Picture the surface that this binder covers. Two helices, one running through A16, I17, H20, E23 and K24 and the other through L72, F73, H74 and D77, lie beside strand residues Q44, D45 and Q49 and the loops around H10 to T14, S46 and E69 to R71. The surface is mixed: acids at E69, D70 and D77, bases at K24 and R71, and greasy patches at L72 and F73. It belongs to ribosome hibernation promoting factor from Gammaproteobacteria, a protein that helps idle ribosomes stay dormant.

Target sequence: MYTINITGHHVDITPAIKDHINEKMSKIAKLSDQITSVNVTLVQDSKEQKAEARIHLPGKELFATASSEDRLFHAIDGMIEKLARQVDKHKTKQASGNHKAEVAS

The binder is an antibody Fv, a heavy-chain and a light-chain variable domain, and each chain is numbered sequentially from its first residue.

Starting binder: VH: EVQLQQSGTVLARPGTSVKMSCKASGYISTYDIFHWVKQRPGQGLEWIGSIILSNGRTNYKQKFKGKAKLTAVTSASTAYMEVNSLTNEDSAVYYCTRLDQYSLVFYWGQGTLVTVSA VL: DIQMTQTTSSLSASLGDRVTIGCRASQDILGYLNWYQQKPDGAVRLLIYYANKLQSGVPSRFSGSGSGTHFSLTISNLEQEDIGTYFCHQDYNSRLTFGSGTKLEIK

Predicted starting complex, target first:
Amino acid sequence: MYTINITGHHVDITPAIKDHINEKMSKIAKLSDQITSVNVTLVQDSKEQKAEARIHLPGKELFATASSEDRLFHAIDGMIEKLARQVDKHKTKQASGNHKAEVAS
Amino acid sequence: EVQLQQSGTVLARPGTSVKMSCKASGYISTYDIFHWVKQRPGQGLEWIGSIILSNGRTNYKQKFKGKAKLTAVTSASTAYMEVNSLTNEDSAVYYCTRLDQYSLVFYWGQGTLVTVSA
Amino acid sequence: DIQMTQTTSSLSASLGDRVTIGCRASQDILGYLNWYQQKPDGAVRLLIYYANKLQSGVPSRFSGSGSGTHFSLTISNLEQEDIGTYFCHQDYNSRLTFGSGTKLEIK
């Protein structure tokens, strides 16, 4: 129901990275069935490992980023955690708005 | 599969220093992390510290700060550990292990035996 | 630092047995838990990484399970070459810590 696109800047996008992100995103997708796409960007440079993602929902885009000085997978995990919190927060707001709309109609 | 080759057995006297090496065969990422681990006879594994190959940034267990010095030569895919002021407590096998940055896998060297005796 | 506890220091089992070795972390390590076999000659072999993923070249009779703070390694159909000491290892942060090990003997 949603697509995941992973882009690397000086990062090899390996099966291990794909599997890790897909597994973590599948848990986020259980929080909301309205996610249409996820765009992940991973960046490595001499000082740090960075992960960022954009989640697209109807009429909204959620964004999270995280970094780690040591390990790319820690940056991915931090980004995923932030993203999960935003999706859950958005689900709560949408549930309230849907309830009001149903009552008013 | 990448192999880690560690330098050979060292027989040392108290008060001296030893420098050992850990070379990765084949191609590895310069962002990989090399860890060093100590094992005394009949004892468990104890982490000493780590070094990132690309930038030389190190992290040490507190008890090894000032005792162990980690360095690396990026172009040679080689990490080094120097242990100074040797005592009998430093007699151990020292392992290096490499974290592959693009996976969750650690690769281990065969170990370097260091024996300190008068 | 994160403490890793293996309460069983030694284990004796027969060929063909199924054995389970436990490991506990002092905090949630988000699945960053690895299992190693150390042979009597000192050689260290990765068996399981990230709690339950089988390393390439490791027989499928080895499996890992658990999450959070409680983890286990299971060896099915025990074979003679499984003799050795089994360690758990956390890599949740850059400061690695290890369990004390479980020595496996075949009787």

Every structure and every outcome here is computed; nobody has tested any of them at the bench. Each mutant is compared with the running best, and its substitutions are kept only if it is predicted to bind better.

## Heavy-chain Y31R and Y102T, light-chain Y32W

Would heavy-chain Y31R and Y102T, together with light-chain Y32W, be predicted to mature affinity? No, the model expects them to erode it, so the starting design remains the running best. Heavy-chain Y102, in CDR-H3, begins by packing across V11, D12, T14, I17, Q44 and L72, and its side chain hydrogen-bonds to Q44 and to the backbone of H10. T102 keeps only the backbone hydrogen bond to T14 and packing on T14 and I17. In CDR-H1, R31 gains hydrogen bonds to the backbone of D45, S46 and E69, while light-chain W32, in CDR-L1, keeps its bond to D77. The likeliest reason is that threonine is too small to replace tyrosine's packing, though three substitutions move together.

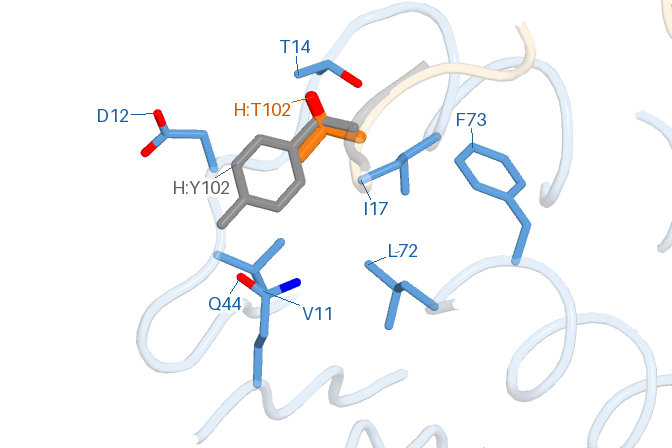
Heavy-chain Y102T, old side chain in gray and new one in orange, beside target residues V11, D12, T14, I17, Q44, L72 and F73 in blue. Here and below, any dashes link polar atoms that lie close in one sampled model; the text follows the consensus of the predictions, so the two can differ.

## Light-chain Y32F and Y50W

Choose one label for light-chain Y32F plus Y50W: beneficial, detrimental or neutral? Detrimental, and by a large predicted margin; nothing is carried forward. In the running best, Y32 packs on R71, H74 and D77 and hydrogen-bonds to D77, while Y50, in CDR-L2, packs on H20. The model cannot settle where this mutant sits, so its new contacts cannot be read. Phenylalanine has no hydroxyl with which to keep the D77 bond, which may contribute, but the effect of W50 cannot be separated from it.

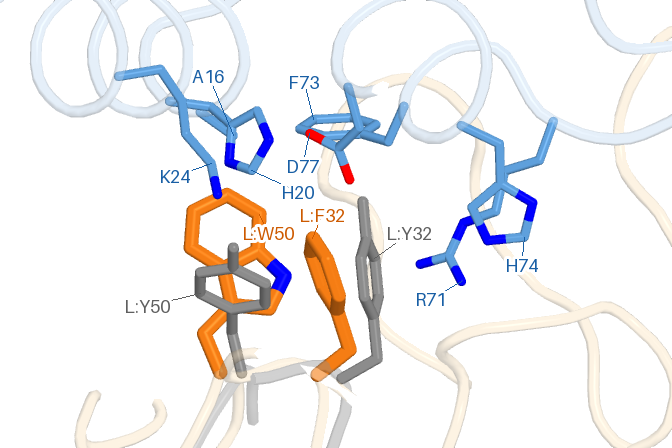
Light-chain Y32F and Y50W laid onto the earlier design's pose, near target residues A16, H20, K24, R71, F73, H74 and D77.

## Heavy-chain Y31T and L104H, light-chain Y92L

How do heavy-chain Y31T and L104H, with light-chain Y92L, alter the way the binder recognises the target? Recognition is predicted to worsen greatly, and the running best stays put. Heavy-chain Y31 packs on Q44 and D45, L104 in CDR-H3 packs on F73, and light-chain Y92 in CDR-L3 offers a backbone hydrogen bond to H74. No reliable placement emerges for the mutant, so what replaces these contacts is unknown. Threonine lacks tyrosine's aromatic ring, a plausible part of the loss, but no single substitution can be blamed.

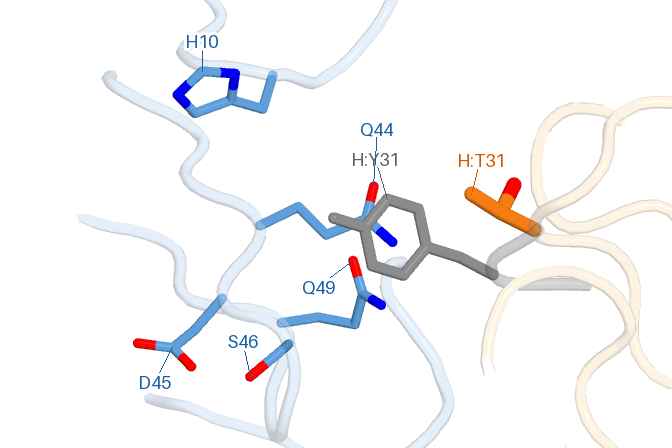
Heavy-chain Y31T beside target residues H10, Q44, D45, S46 and Q49.

## Heavy-chain Q101L, light-chain Y92K

How does the mutant with heavy-chain Q101L and light-chain Y92K stack up against the running best on predicted binding? Far behind it, so the starting design still leads. Heavy-chain Q101, in CDR-H3, uses its side chain to hydrogen-bond to the backbone of D70 and L72, and light-chain Y92 holds H74 through its own backbone. The modelled position of the mutant is too uncertain to show new contacts. Leucine's side chain cannot hydrogen-bond, so losing the glutamine's two links is a reasonable suspect, with K92 as a possible accomplice.

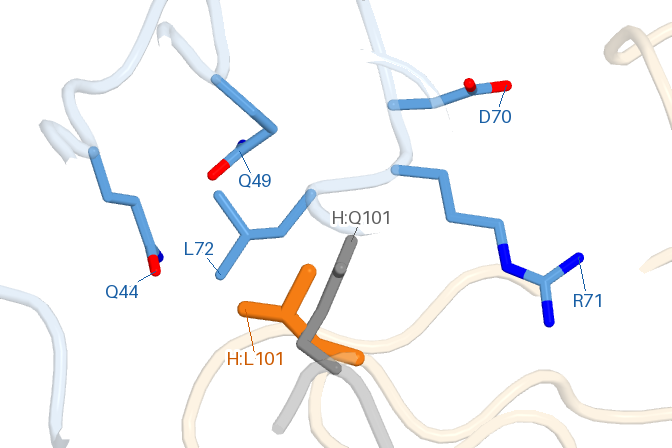
Heavy-chain Q101L near target residues Q44, Q49, D70, R71 and L72.

## Heavy-chain Y102L, S103T and L104N

Would heavy-chain Y102L, S103T and L104N, three neighbors in CDR-H3, be predicted to mature affinity? Yes, they are expected to improve it, and this mutant becomes the running best. That may surprise you, because L102 gives up most of what Y102 touches, keeping the backbone hydrogen bond to T14 and packing on T14. T103 makes only slight contact with A16, much as S103 did. N104 still packs on F73 and adds a hydrogen bond to R71. That polar link, which leucine cannot make, is a likely contributor, but the three substitutions are not separated.

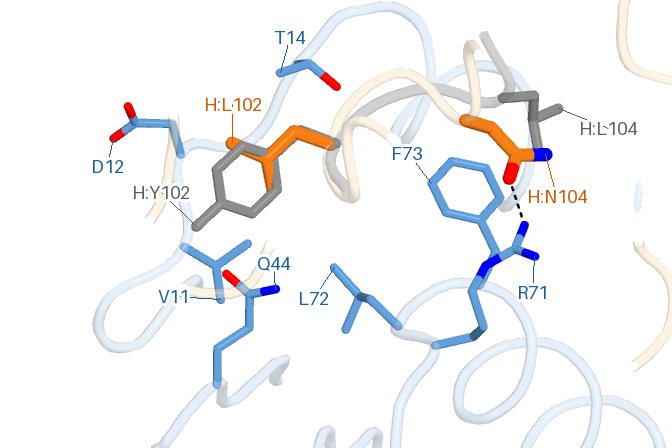
Heavy-chain Y102L and L104N beside target residues V11, D12, T14, Q44, R71, L72 and F73.

## Heavy-chain I52N, T103M and N104R

Choose one label for heavy-chain I52N, T103M and N104R: beneficial, detrimental or neutral? Detrimental, with a large predicted loss, so L102, T103 and N104 remain in the running best. In CDR-H2, I52 packs on D70, and N52 hydrogen-bonds to it instead. M103 now packs on T14. R104 still packs on F73 but trades its R71 hydrogen bond for one to H20. Since new contacts appear at all three positions, the contacts do not explain so large a drop.

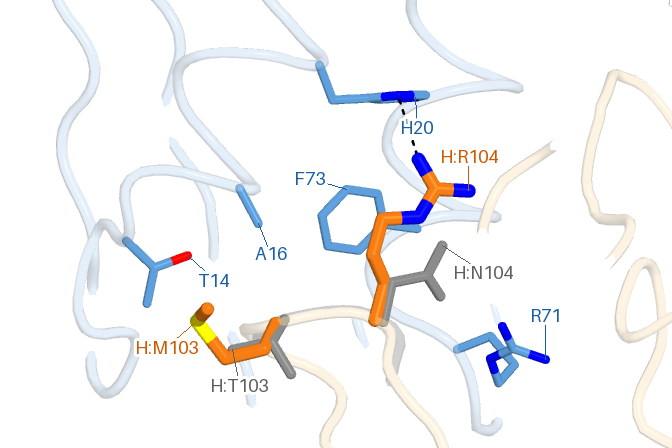
Heavy-chain N104R and T103M near target residues T14, A16, H20, R71 and F73.

## Heavy-chain I52F and L99E

How do heavy-chain I52F and L99E alter the way the binder recognises the target? Recognition is predicted to worsen sharply, and neither substitution is kept. I52 packs on D70, and L99, in CDR-H3, packs on R71. Might an acid near R71 help, since opposite charges attract? The prediction does not bear that out, and with no trustworthy pose for the mutant, the contacts cannot say why.

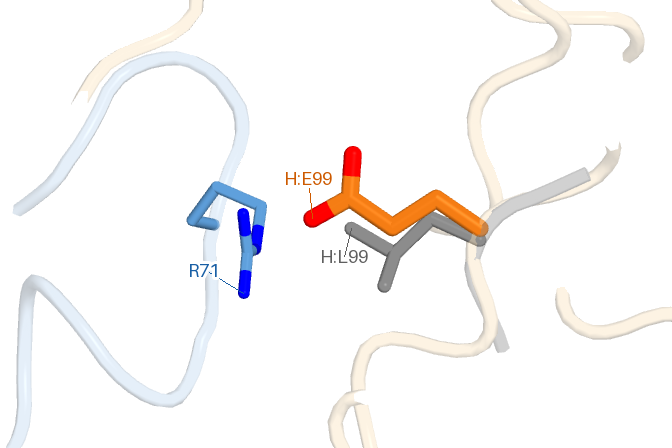
Heavy-chain L99E laid onto the earlier design's pose, beside target residue R71.

## Heavy-chain I52N, Q101Y and N104Y

How does the mutant with heavy-chain I52N, Q101Y and N104Y stack up against the running best on predicted binding? Far behind it; the running best is unchanged. At stake are I52's packing on D70, Q101's side-chain hydrogen bonds to the backbone of D70 and L72, and N104's hydrogen bond to R71. The model gives no dependable view of what follows. Tyrosine is much bulkier than either glutamine or asparagine, so crowding in CDR-H3 is possible, though unproven.

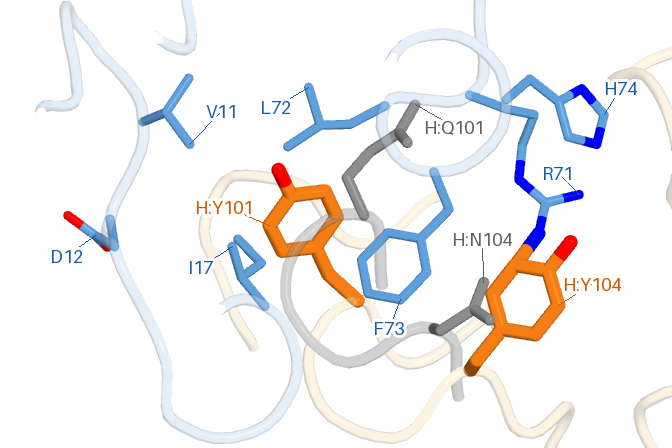
Heavy-chain Q101Y and N104Y near target residues V11, D12, I17, R71, L72, F73 and H74.

## Heavy-chain Y31S and T103L, light-chain Y32N

Would heavy-chain Y31S and T103L, with light-chain Y32N, be predicted to mature affinity? No, they are expected to erode it badly, and the running best holds. Heavy-chain Y31 packs on Q44 and D45, while T103 makes only slight contact with A16. Light-chain Y32 packs on H74 and D77 and hydrogen-bonds to D77 and to the backbone of F73. The mutant's placement is unclear, but it removes an aromatic ring from each chain, and that shared loss is a fair guess at the cause.

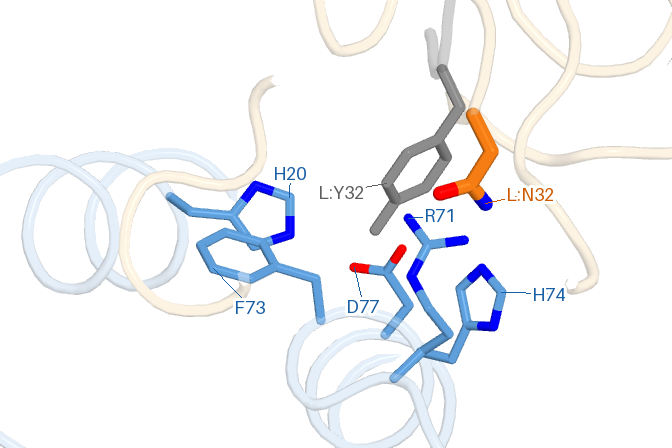
Light-chain Y32N beside target residues H20, R71, F73, H74 and D77.

## Heavy-chain S54I, light-chain N93S

Choose one label for heavy-chain S54I with light-chain N93S: beneficial, detrimental or neutral? Beneficial, by prediction, and both substitutions join the running best. In CDR-H2, S54 only grazes S46, whereas I54 packs against it. In CDR-L3, N93 has a slight contact with H74 that S93 does not keep. Elsewhere, heavy-chain Y31 gains a hydrogen bond to the backbone of Q44, and light-chain S94 loses one to D70. Isoleucine's larger side chain probably covers S46 better, though the pair is not tested apart.

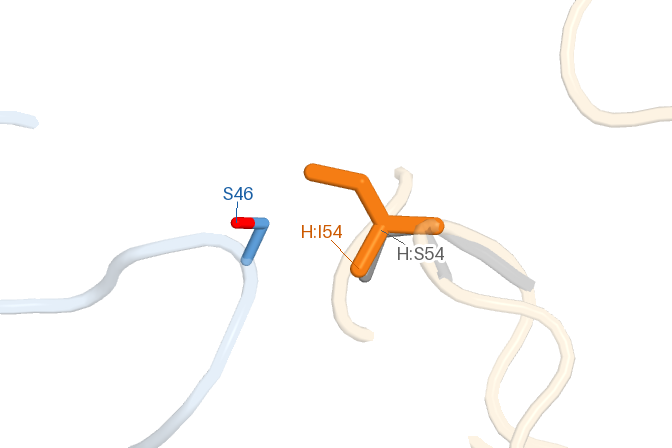
Heavy-chain S54I beside target residue S46.

## Heavy-chain Y31D, R57I and N104S

How do heavy-chain Y31D, R57I and N104S alter the way the binder recognises the target? Recognition is predicted to worsen greatly, so all three are dropped. Y31 packs on Q44 and D45 and hydrogen-bonds to the backbone of Q44; R57, in CDR-H2, forms a salt bridge with E69; N104 hydrogen-bonds to R71. The mutant has no dependable pose. Still, isoleucine carries no charge and cannot keep the salt bridge, which may account for part of the loss.

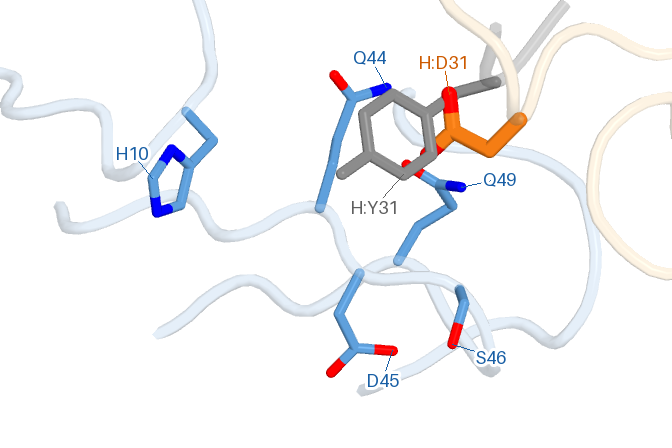
Heavy-chain Y31D laid onto the earlier design's pose, near target residues H10, Q44, D45, S46 and Q49.

## Light-chain L33V and Y92S

How does the mutant with light-chain L33V and Y92S stack up against the running best on predicted binding? Roughly level, so the running best keeps L33 and Y92. L33, in CDR-L1, has no lasting contact with the target, and neither does V33. Y92's backbone hydrogen bond to H74 gives way to a slight touch from S92. It seems that this one bond matters little here, unless L33V quietly compensates.

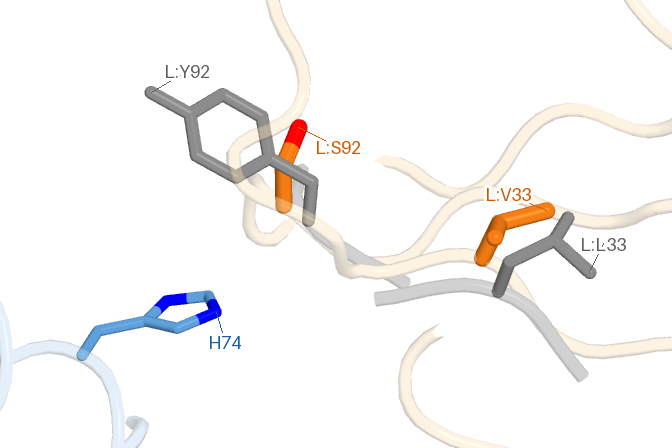
Light-chain Y92S and L33V, with target residue H74.

## Light-chain L30S, G31E and Y92S

Would light-chain L30S, G31E and Y92S be predicted to mature affinity? Yes, affinity is expected to improve, and all three enter the running best. In CDR-L1, L30 and S30 both lack steady target contact, but E31 forms a salt bridge with K24 where G31 touches nothing. S92 again only brushes H74. Y50 now packs on K24 and D77 and hydrogen-bonds to D77. Opposite charges at E31 and K24 offer the simplest explanation, and Y92S looked neutral beside L33V, but L30S is never tested separately.

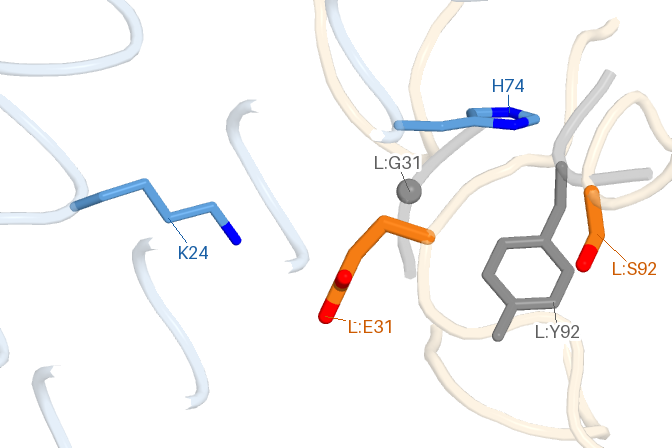
Light-chain Y92S and G31E beside target residues K24 and H74.

## Heavy-chain I52R, light-chain Y32F and Y50H

Choose one label for heavy-chain I52R with light-chain Y32F and Y50H: beneficial, detrimental or neutral? Detrimental, by prediction, and the running best stands. R52 swaps packing on D70 for a hydrogen bond to the backbone of E69. F32 still packs on H74 and D77, and adds F73, but loses the D77 hydrogen bond. H50 keeps H20 and a hydrogen bond to D77, yet loses its contacts with K24. The missing polar links on the light-chain side may explain the decline, without showing which substitution matters most.

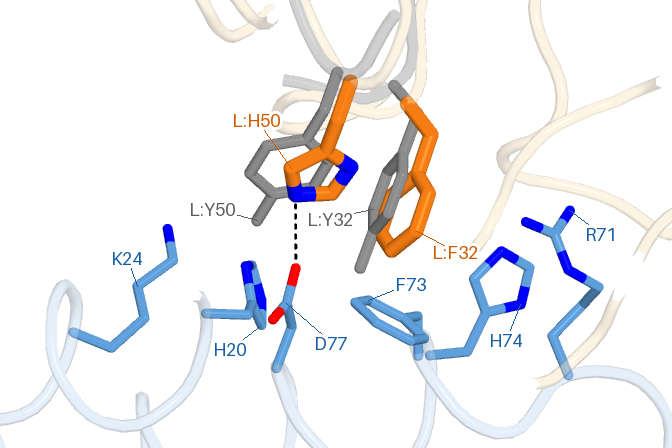
Light-chain Y32F and Y50H near target residues H20, K24, R71, F73, H74 and D77.

## Heavy-chain R57Y, light-chain Y32F and S92P

How do heavy-chain R57Y and light-chain Y32F and S92P alter the way the binder recognises the target? Recognition is predicted to worsen greatly, and none of them is kept. R57's salt bridge with E69 disappears, and Y57 finds no steady contact. Heavy-chain I52 also loses its packing on D70. F32 keeps its packing but not its D77 hydrogen bond, while P92 gains a backbone hydrogen bond to H74. Losing the positive charge opposite E69 is a likely factor, alongside the missing hydroxyl at position 32.

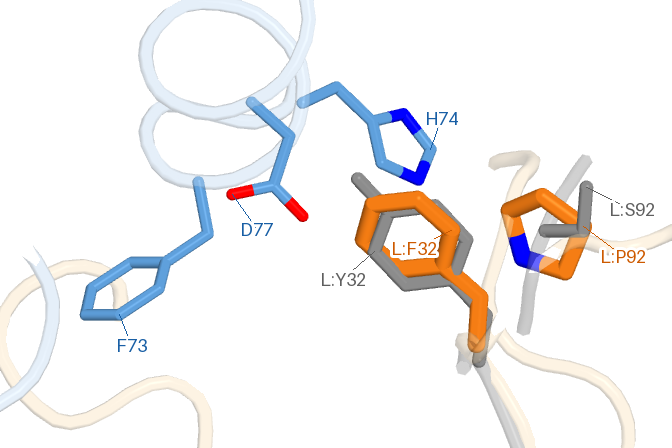
Light-chain Y32F and S92P beside target residues F73, H74 and D77.

## Heavy-chain L102F and N104R, light-chain D91S

How does the mutant with heavy-chain L102F and N104R and light-chain D91S stack up against the running best on predicted binding? Behind it, so L102, N104 and D91 stay. F102 spreads over V11, D12, T14, I17, Q44 and L72, and R104 exchanges its R71 hydrogen bond for one to H20. In CDR-L3, S91 keeps backbone hydrogen bonds to R71 and H74 but loses the salt bridge with R71, as an uncharged side chain must. That lost charge pair may outweigh the extra packing.

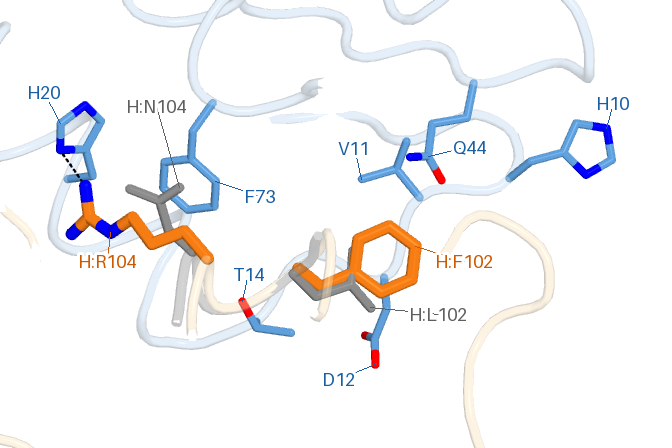
Heavy-chain L102F and N104R near target residues H10, V11, D12, T14, H20, Q44 and F73.

## Heavy-chain R57M and L102F, light-chain Y32S

Would heavy-chain R57M and L102F, with light-chain Y32S, be predicted to mature affinity? No, they are expected to erode it severely, and the running best survives. F102 again packs widely, on V11, D12, I17, Q44 and L72. But M57 merely skims E69 and D70 without a salt bridge, and S32 loses all steady contact, including the D77 hydrogen bond. The loss of a charge and an aromatic ring probably costs more than F102 brings.

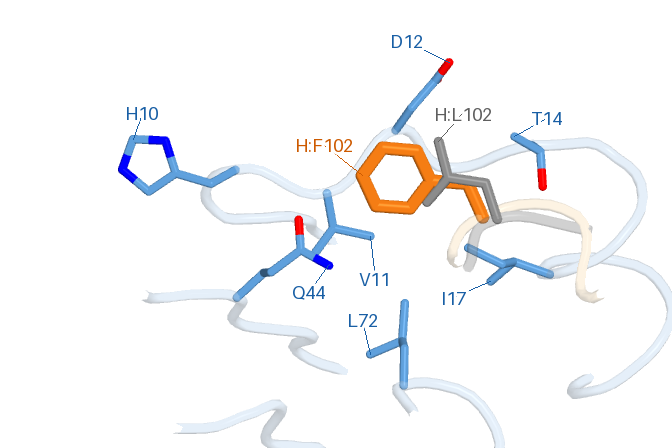
Heavy-chain L102F beside target residues H10, V11, D12, T14, I17, Q44 and L72.

So which design leads at the end? It is the one carrying heavy-chain Y102L, S103T, L104N and S54I, with light-chain N93S, L30S, G31E and Y92S. It is predicted to bind far better than the starting design.

Final binder: VH: EVQLQQSGTVLARPGTSVKMSCKASGYISTYDIFHWVKQRPGQGLEWIGSIILINGRTNYKQKFKGKAKLTAVTSASTAYMEVNSLTNEDSAVYYCTRLDQLTNVFYWGQGTLVTVSA VL: DIQMTQTTSSLSASLGDRVTIGCRASQDISEYLNWYQQKPDGAVRLLIYYANKLQSGVPSRFSGSGSGTHFSLTISNLEQEDIGTYFCHQDSSSRLTFGSGTKLEIK

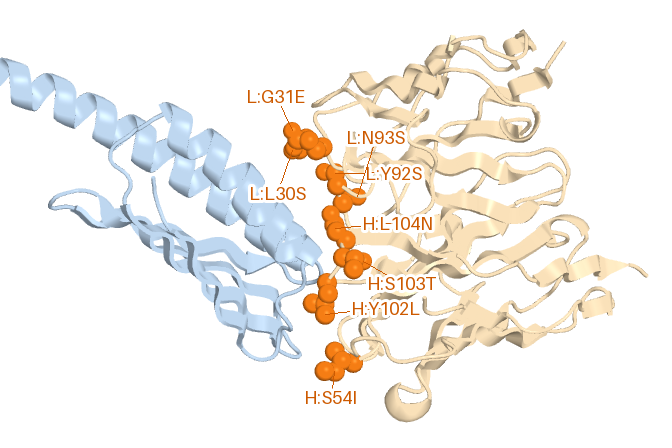
The whole final complex, with the target in pale blue, the binder in pale orange, and side chains that differ from the start shown as orange spheres.

## What this target wants from a binder

What, then, do the predictions favor? First, matched charges. They favor keeping heavy-chain R57 opposite E69 and light-chain D91 opposite R71, and placing light-chain E31 opposite K24. Every mutant that replaces R57 falls far behind, although always with other substitutions alongside.

Next, aromatic side chains that can also hydrogen-bond. Heavy-chain Y31 serves Q44 and D45, light-chain Y32 serves H74 and D77, and light-chain Y50 reaches H20, K24 and D77. No replacement tried at these three positions appears in an improved mutant, so the predictions favor leaving them alone.

In CDR-H3, they favor Q101 for the backbone of D70 and L72, and a small polar N104 for R71 and F73; arginine, tyrosine and serine at 104 all appear in losing mutants. They also favor compact L102 over a residue that simply touches more: F102 packs widely, yet both mutants carrying it lose, though never on its account alone. Heavy-chain I52 against D70 is best kept, and I54 suits S46. Light-chain position 92 seems more forgiving, at least toward serine.

What should be avoided? Uncharged residues in place of R57 or D91, loss of the tyrosines, and the assumption that more contact means tighter binding. Because substitutions always arrive together, treat each of these as a lead to test singly.